Biochemist: The target is a helix-turn-helix transcriptional regulator from Pseudomonadota, or perhaps one domain of it; proteins of this family typically bind DNA. The binder is a nanobody of 125 residues. Both chains are numbered sequentially, so the nanobody numbers follow no antibody scheme.

Target sequence: MPISDNPKIKQIADALFAEPGDRTTLREGATRLATSERTLARLVESTTGLSFGRWRQQLHLMIALSQLAEGVSVQRVAGILGYDSVNAFITMFKKALGKSPTQYFSSLR

Starting nanobody: QVQLVESGGGSVQAGGSLRLSCAASGTTSRIRVMGWFRQAPGKEREGVAALFSLFGYTYYADSVKGRFTVSLDNAKNTVYLQMNSLKPEDTALYYCAADPNWIRFLTEPELIQYWGQGTQVTVSA

Structure prediction before any mutation:
């Protein structure tokens, strides 16, 4: 698969970025793009090679890194992304990056 | 496994424009980020612009926002950097970079897997 710059993927990402805390937002993404949930999920999978859920998790990591780099607290980022607890967010972040959010950004500074 | 070849560098006066090209060849299907770094004499290499294909998002360093545009031609597997309103402080060796892991691109650029050899941009006052 060639390197992709698919404008539909950006539209989907923007829709979810606007309301990142809605963990079930395949339906809302589909509504904003005037399409079905099945069509949206297939577009994400065919373009990226990731299931919608895994792709959304990658988008959540992008949002988290951006917000933490701007100085937003770990607790607030967890809330923005709709995590039930700060610990749940930290667990996801550690799994993805190998360090807690605090350790990661402290070591960069 | 992936090769990156930059072109389009050169000399230009302040206020001018240049367009850099980075042609990617090889097994590019796993690449999730492509972008540009630059290094001026006596300075550390810095990120300039990037395209994150998983999301269709672009990144720009604050010093180049509004002046530089990164884009991709899928048919040619080629990433471009359009540089407008060039300033003497933009003088640097510009490197194309690519990686299958977009997080590495943002957070650990020293671990980025694929680099071009660089193309010189010189902006005179």
């Amino acid at each position: 698969m060639p390197i992709s710059d698919n404008p539909k993927i950006k539209q989907i990402a923007d829709a979810l970025f606007a309301e990142p805390g809605d963990r079930t937002t395949l339906r809302e993404g589909a509504t904003r793009l005037a399409t079905s949930e099945r069509t949206l999920a297939r577009l994400v999978e065919s373009t990226t090679g990731l299931s919608f859920g895994r792709w959304r998790q990658q988008l959540h990591l992008m949002i988290a890194l951006s917000q933490l780099a701007e100085g937003v607290s770990v607790q607030r980022v967890a809330g923005i992304l709709g995590y039930d607890s700060v610990n749940a967010f930290i667990t996801m972040f550690k799994k993805a990056l190998g360090k807690s959010p605090t350790q990661y950004f402290s070591s960069l500074r | 496994q992936v090769q990156l070849v930059e072109s389009g560098g050169g000399s230009v006066q302040a206020g001018g424009s240049l367009r850099l090209s980075c042609a990617a060849s090889g097994t590019t299907s796993r690449i999730r980020v492509m972008g540009w770094f630059r290094q001026a004499p006596g300075k550390e290499r810095e990120g300039v612009a990037a395209l994150f294909s998983l999301f269709g998002y672009t990144y720009y360093a604050d010093s180049v926002k509004g002046r530089f545009t990164v884009s991709l031609d899928n048919a040619k597997n080629t990433v471009y950097l359009q540089m407008n309103s060039l300033k003497p402080e933009d003088t640097a060796l510009y490197y194309c970079a690519a990686d299958p892991n977009w997080i590495r691109f943002l957070t650990e650029p020293e671990l980025i897997q694929y680099w071009g050899q660089g193309t010189q941009v010189t902006v005179s006052a």

Where does the nanobody sit?

Structural biologist: On a mostly greasy surface built from several helices, plus the target's N-terminal tail. CDR1 lies by the tail, near target M1 and I3. CDR2 reaches target K10, A13 and D14 on one side and T48, L50, W55, Q58, L59 and M62 on the other. CDR3 covers target L61, M62, L65, L97 and Y104. Every structure and every verdict on binding here comes from computation, not from experiment.

Biochemist: Start with L54F/T107H, one mutation in CDR2 and one in CDR3. How does that mutant do?

Structural biologist: It is predicted to impair binding severely, so the starting design remains the running best. There, binder L54 packs against target T48, L50, W55 and Q58, and its backbone hydrogen-bonds to W55. Binder T107 packs against target Y104 and hydrogen-bonds to it. The model can't place either new side chain reliably. The pair probably disturbs contacts that already work, but the blame can't be divided between them.

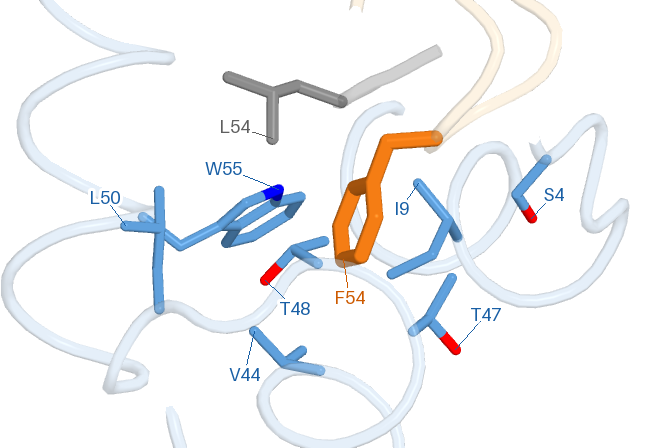
L54F, with the mutant laid onto the earlier design's pose: old side chain gray, new one orange, and target residues including T48, L50 and W55 blue. Here and below, any dashes link polar atoms that lie close in one sampled model; the description keeps to bonds found in a majority of the models.

Biochemist: Next, G56N/E108W. This puts a side chain on a CDR2 glycine and swaps an acid for a large aromatic in CDR3.

Structural biologist: This mutant ranks worse than the running best, which stays in place. Binder G56 only grazes target I9 and K10, and binder E108 has no steady partner. After the change, N56 packs on target D5 and hydrogen-bonds to its backbone, W108 packs on target L97, and binder N74 gains a hydrogen bond to the backbone of target I3. The contacts increase while the ranking falls, so they don't explain the result.

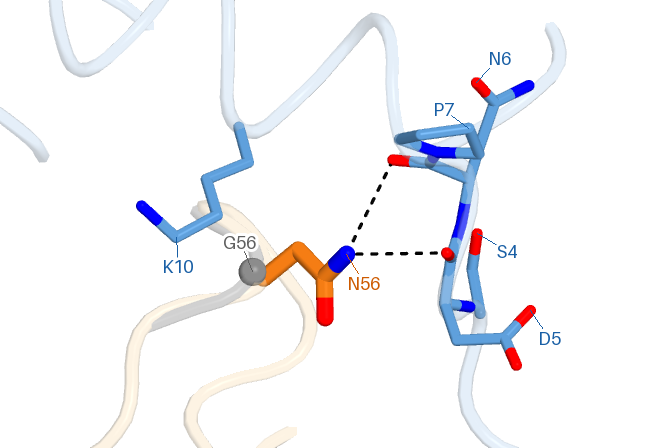
G56N, shown with target residues S4, D5, N6, P7 and K10.

Biochemist: What about F55L/Y57H, two aromatic positions in CDR2?

Structural biologist: Predicted binding drops sharply, and the starting design is kept. Binder F55 lies across target W55, Q58, L59 and M62. Binder Y57 packs on target K10, A13 and F17, and its hydroxyl-bearing side chain hydrogen-bonds to D14 and to the backbone of A13 and D14. Neither replacement gets a trustworthy position. Histidine is smaller than tyrosine and lacks the hydroxyl, which may cost contacts, though F55L changes at the same time.

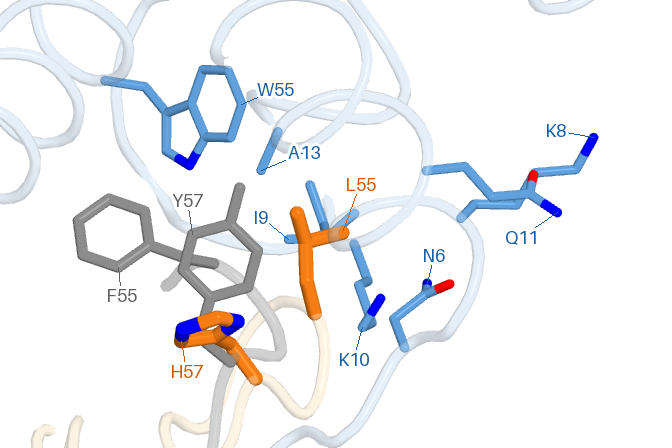
F55L and Y57H, with the mutant laid onto the earlier design's pose, near target residues including K10, A13 and W55.

Biochemist: And L54S/Y57Q, which puts two polar side chains in CDR2?

Structural biologist: It is predicted to diminish binding, and the running best doesn't change. The same two anchors are at stake: L54 against target T48, L50, W55 and Q58, and Y57 against target K10, A13, F17 and D14. The new side chains can't be placed with confidence. Serine offers far less greasy surface than leucine, and glutamine has no ring, so lost packing is a reasonable inference for the pair.

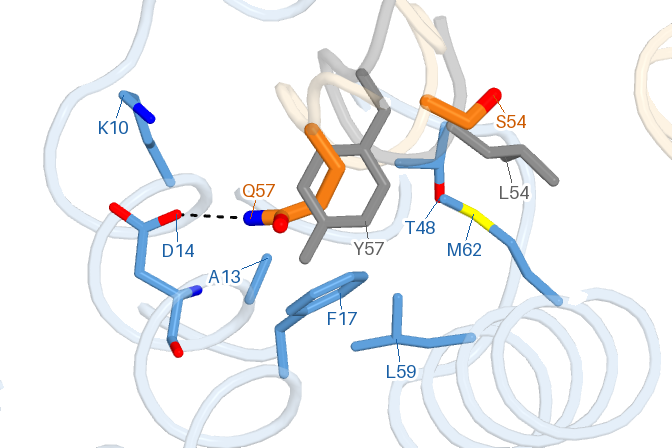
L54S and Y57Q, shown with target residues including K10, D14, T48 and M62.

Biochemist: Now CDR3, with W102I/T107P.

Structural biologist: This one ranks far worse, so the starting design carries on. Binder W102 packs on target L61, M62 and L65 and hydrogen-bonds to Q58, while T107 holds Y104. The mutant's version of both contacts is unresolved. Isoleucine is greasy, but it is smaller than tryptophan and its side chain can't hydrogen-bond, which probably hurts. T107P may share the blame.

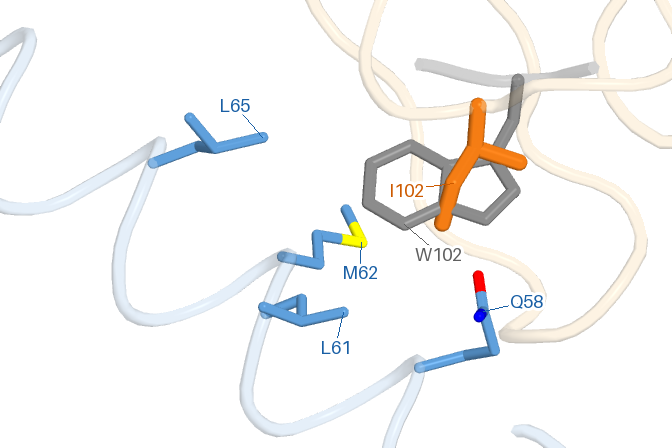
W102I, shown with target residues Q58, L61, M62 and L65.

Biochemist: R32K/L54Y keeps the positive charge in CDR1 and puts a phenol in CDR2. What is the verdict?

Structural biologist: Worse than the running best in the predictions, so it is set aside. Binder R32 hydrogen-bonds to the backbone of target T48, next to where L54 packs. Neither K32 nor Y54 has a dependable placement. Tyrosine is bulkier and more polar than leucine, so it may suit L54's greasy surroundings poorly, but R32K is not tested apart from it.

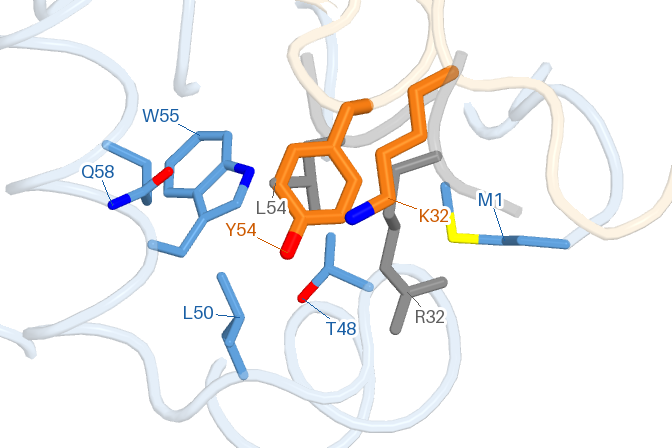
R32K and L54Y, shown with target residues M1, T48, L50, W55 and Q58.

Biochemist: R30S/R32Q removes two positive charges from CDR1. How does it rank?

Structural biologist: Better: it is predicted to improve binding and becomes the running best, so S30 and Q32 carry forward. The contacts don't say why. Binder residue 30 has no steady target contact before or after. Q32 loses arginine's hydrogen bond to the backbone of target T48, and binder Y57 loses one to the backbone of target D14. Whatever helps lies outside the listed contacts, and the two mutations can't be separated.

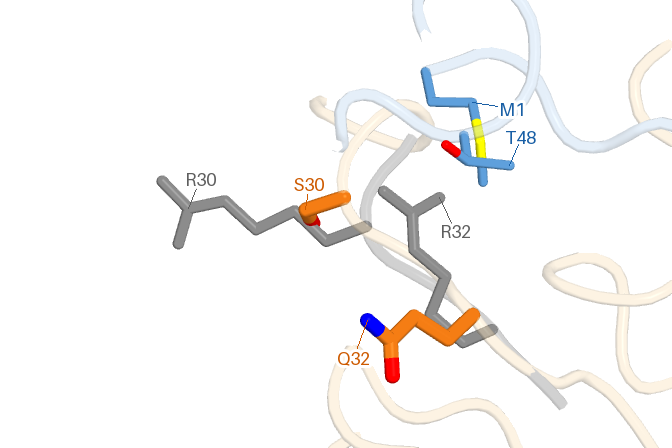
R30S and R32Q, shown with target residues M1 and T48.

Biochemist: On that background, S53G/W102I trims a CDR2 serine and changes the CDR3 tryptophan.

Structural biologist: Predicted binding falls steeply, and the running best stands. Binder S53 makes only marginal contact with target I3, S4 and I9, whereas W102 still packs on target L61, M62 and L65 and hydrogen-bonds to Q58. The replacements have no confident placement. This is the second sharp drop that includes W102I, each time with a different partner. That points towards the tryptophan without proving its role.

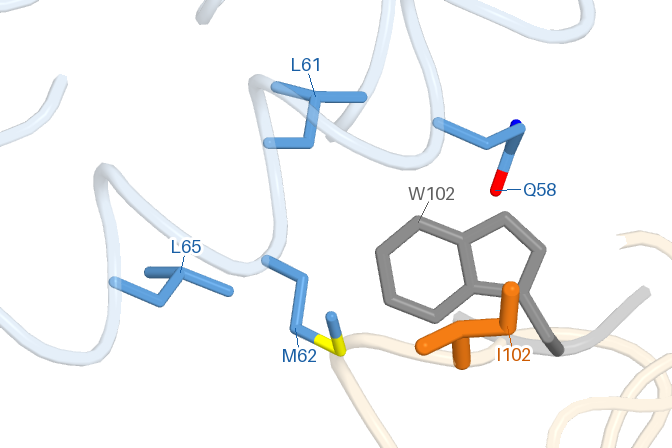
W102I, shown with target residues Q58, L61, M62 and L65.

Biochemist: S30G/G56Y, then: a glycine in CDR1 and a large aromatic in CDR2.

Structural biologist: The mutant ranks worse, so S30 and G56 stay. Y56 packs on target S4, D5, N6 and K10 and hydrogen-bonds to the backbone of S4, D5 and N6. Binder N74 also gains a hydrogen bond to the backbone of target I3. Meanwhile, L54 loses its packing on target W55, and Y57 loses its packing on K10 and A13. The bulky newcomer may be displacing its neighbours. Residue 30 touches nothing steadily in either form.

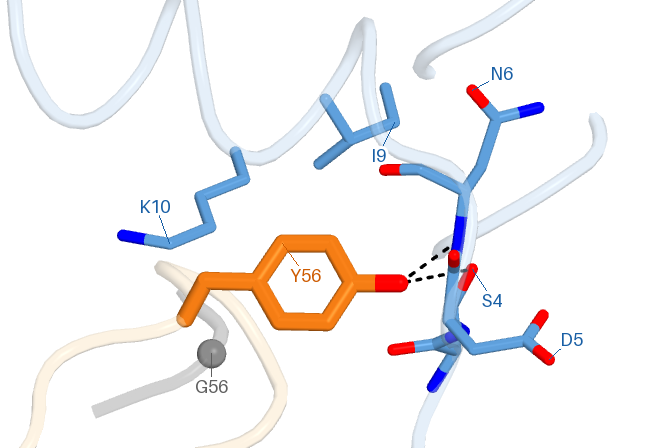
G56Y, shown with target residues S4, D5, N6, I9 and K10.

Biochemist: How about L54P/F55N, side by side in CDR2?

Structural biologist: It is predicted to impair binding by a wide margin and is not kept. Before the change, L54 packs on target T48, L50, W55 and Q58 and uses its backbone to hydrogen-bond W55, while F55 covers target W55, Q58, L59 and M62. The new residues can't be positioned reliably. Asparagine is polar and lacks a ring, so it is a poor substitute for phenylalanine on this greasy patch, though proline arrives with it.

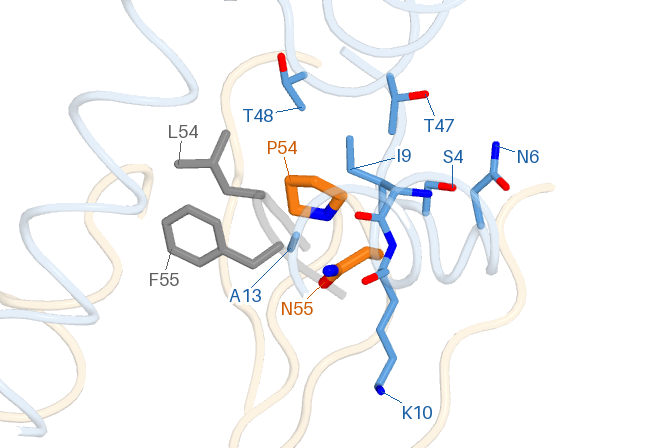
L54P and F55N, with the mutant laid onto the earlier design's pose, near target residues including I9, K10, T47 and T48.

Biochemist: And L54Y/Y57M, which moves the phenol from one CDR2 position to another?

Structural biologist: It ranks far below the running best, which is unchanged. In that design, binder Y57 packs on target K10, A13, F17 and M62 and hydrogen-bonds to D14, while L54 keeps its usual partners. Neither new side chain settles convincingly. Methionine can pack, but its side chain has no hydroxyl to replace tyrosine's bond to D14, which is one likely cost. L54Y may add another.

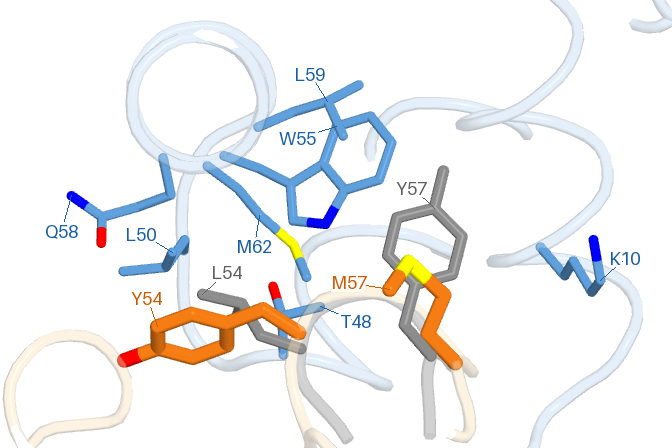
L54Y and Y57M, shown with target residues including K10, L50, W55 and M62.

Biochemist: Back to CDR3 with T107V/L111K.

Structural biologist: This mutant is predicted to boost binding and becomes the running best, carrying V107 and K111 forward. T107 packs only on target Y104 beforehand; V107 packs on L65, Y104 and F105. Binder E108 now hydrogen-bonds to target Y104 and packs on L108, and binder I103 shifts from target L97 to L65. A nonpolar valine plausibly suits these greasy neighbours. Residue 111 has no steady contact before or after, so its share is unknown.

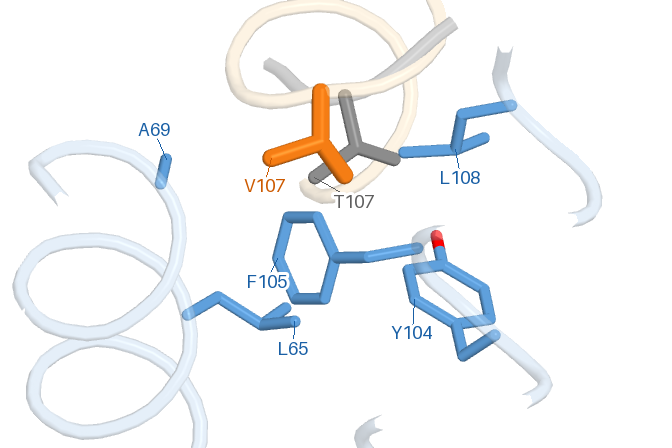
T107V, with the old binder laid onto the new pose, near target residues L65, A69, Y104, F105 and L108.

Biochemist: Does M34E/L54F, an acid in CDR1 and an aromatic in CDR2, change the ranking?

Structural biologist: Yes, for the worse, and M34 and L54 are retained. F54 keeps leucine's contacts: packing on target T48, L50 and Q58, and the backbone hydrogen bond to W55. E34 loses M34's slight contact with target I3. A charged side chain is a poor match for an isoleucine, which may matter here, but F54 can't be cleared just because its contacts look intact.

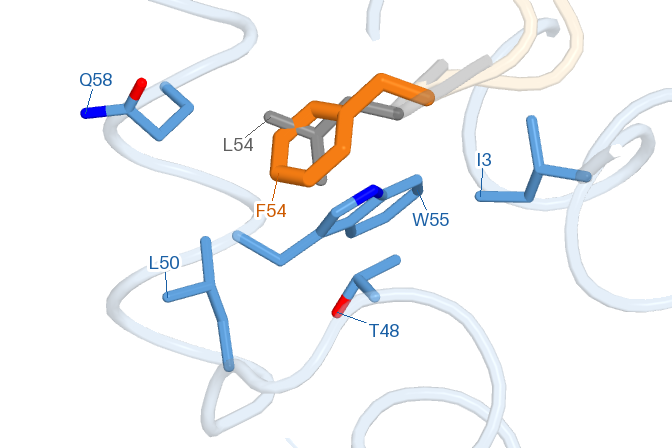
L54F, shown with target residues I3, T48, L50, W55 and Q58.

Biochemist: I31L/F55L puts leucine at one CDR1 and one CDR2 position. Where does it land?

Structural biologist: Level with the running best, so it is not adopted. L31 packs on target I3 just as I31 does. L55 gives up target W55 but keeps Q58, L59 and M62, and binder S53 gains a hydrogen bond to the backbone of target S4. Leucine is still greasy, which probably lets it keep most of phenylalanine's packing. Small opposing effects could also cancel.

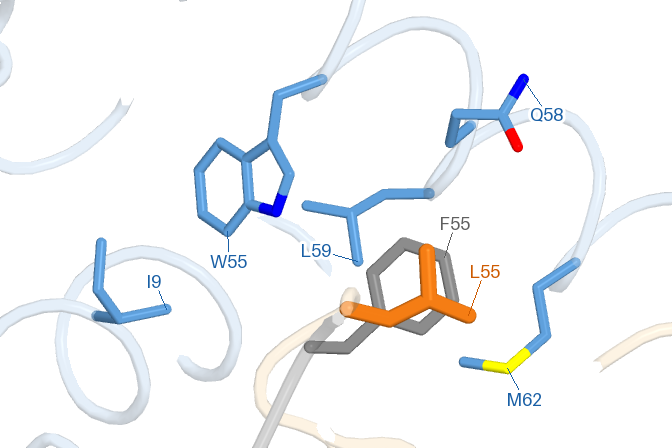
F55L, shown with target residues I9, W55, Q58, L59 and M62.

Biochemist: S29P/Y57D is next, in CDR1 and CDR2.

Structural biologist: Predicted binding is far worse, and the running best holds. Binder S29 pairs backbone to backbone with target M1. Y57 packs on target K10, A13 and M62 and hydrogen-bonds to D14 and the backbone of A13. The replacements have no reliable placement. Aspartate lacks the aromatic ring and would bring a negative charge near target D14, a likely penalty. S29P could contribute too.

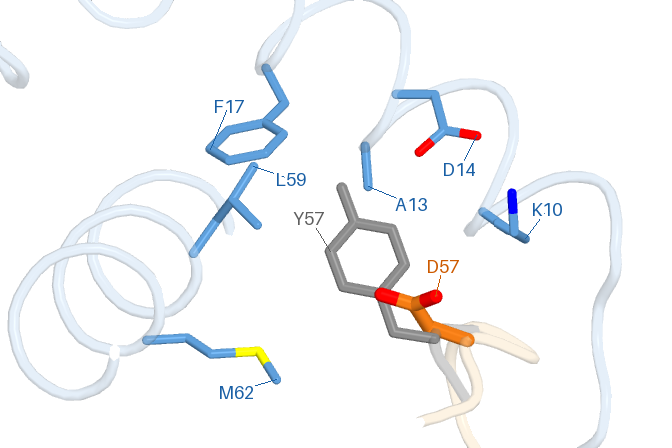
Y57D, with the mutant laid onto the earlier design's pose, near target residues including K10, A13, D14 and M62.

Biochemist: And V33A/F105M, in CDR1 and CDR3?

Structural biologist: It ranks better and becomes the running best. Neither binder position has a steady target contact before or after, so the contacts offer no explanation, and the two mutations can't be told apart.

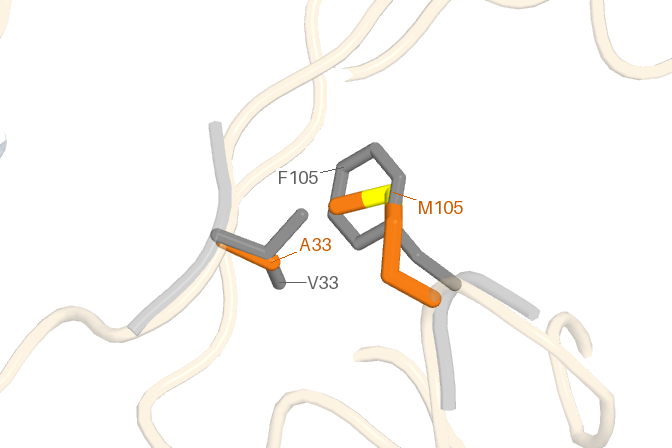
V33A and F105M, with no target residue close enough to be drawn.

Biochemist: So which design comes out on top overall?

Structural biologist: That same mutant. It carries R30S, R32Q, V33A, F105M, T107V and L111K, and it is predicted to bind far better than the starting design, with moderate confidence in the modelled interface.

Final nanobody: QVQLVESGGGSVQAGGSLRLSCAASGTTSSIQAMGWFRQAPGKEREGVAALFSLFGYTYYADSVKGRFTVSLDNAKNTVYLQMNSLKPEDTALYYCAADPNWIRMLVEPEKIQYWGQGTQVTVSA

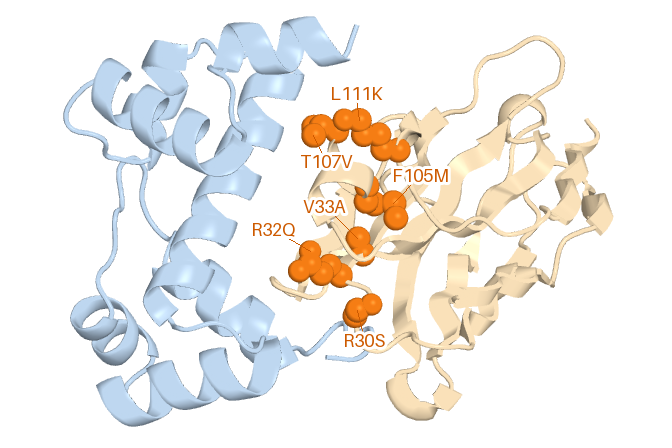
The whole final complex, with the target pale blue, the binder pale orange, and the side chains that differ from the start as orange spheres.

Biochemist: What does this target want from a binder?

Structural biologist: The predictions favor a greasy, partly aromatic surface with a few well-placed hydrogen bonds. In CDR2, position 54 favors leucine: phenylalanine, tyrosine, serine and proline all appear only in mutants that rank worse, though never alone. Position 55 wants a greasy side chain. Leucine passes in one pair, while asparagine sits in a pair that fails badly. Position 57 favors tyrosine, which combines packing with a hydrogen bond to target D14; histidine, glutamine, methionine and aspartate all come in losing pairs.

Biochemist: And the other loops?

Structural biologist: In CDR3, keep W102 for target Q58, L61, M62 and L65, since both mutants with isoleucine there fall sharply. Position 107 seems to favor small and nonpolar valine, while histidine and proline appear in poor pairs. E108 is worth keeping for its modelled bond to target Y104. In CDR1, a greasy residue at 31 suits target I3, an acid at 34 is best avoided, and S29 keeps a backbone link to M1.

Biochemist: Any broader caution?

Structural biologist: Don't simply count contacts. Filling position 56 adds several, yet both mutants that do so rank worse. Conversely, R30S/R32Q and V33A/F105M rank better without gaining any. Every mutant here changes two residues, so each of these preferences is a lead to test one mutation at a time.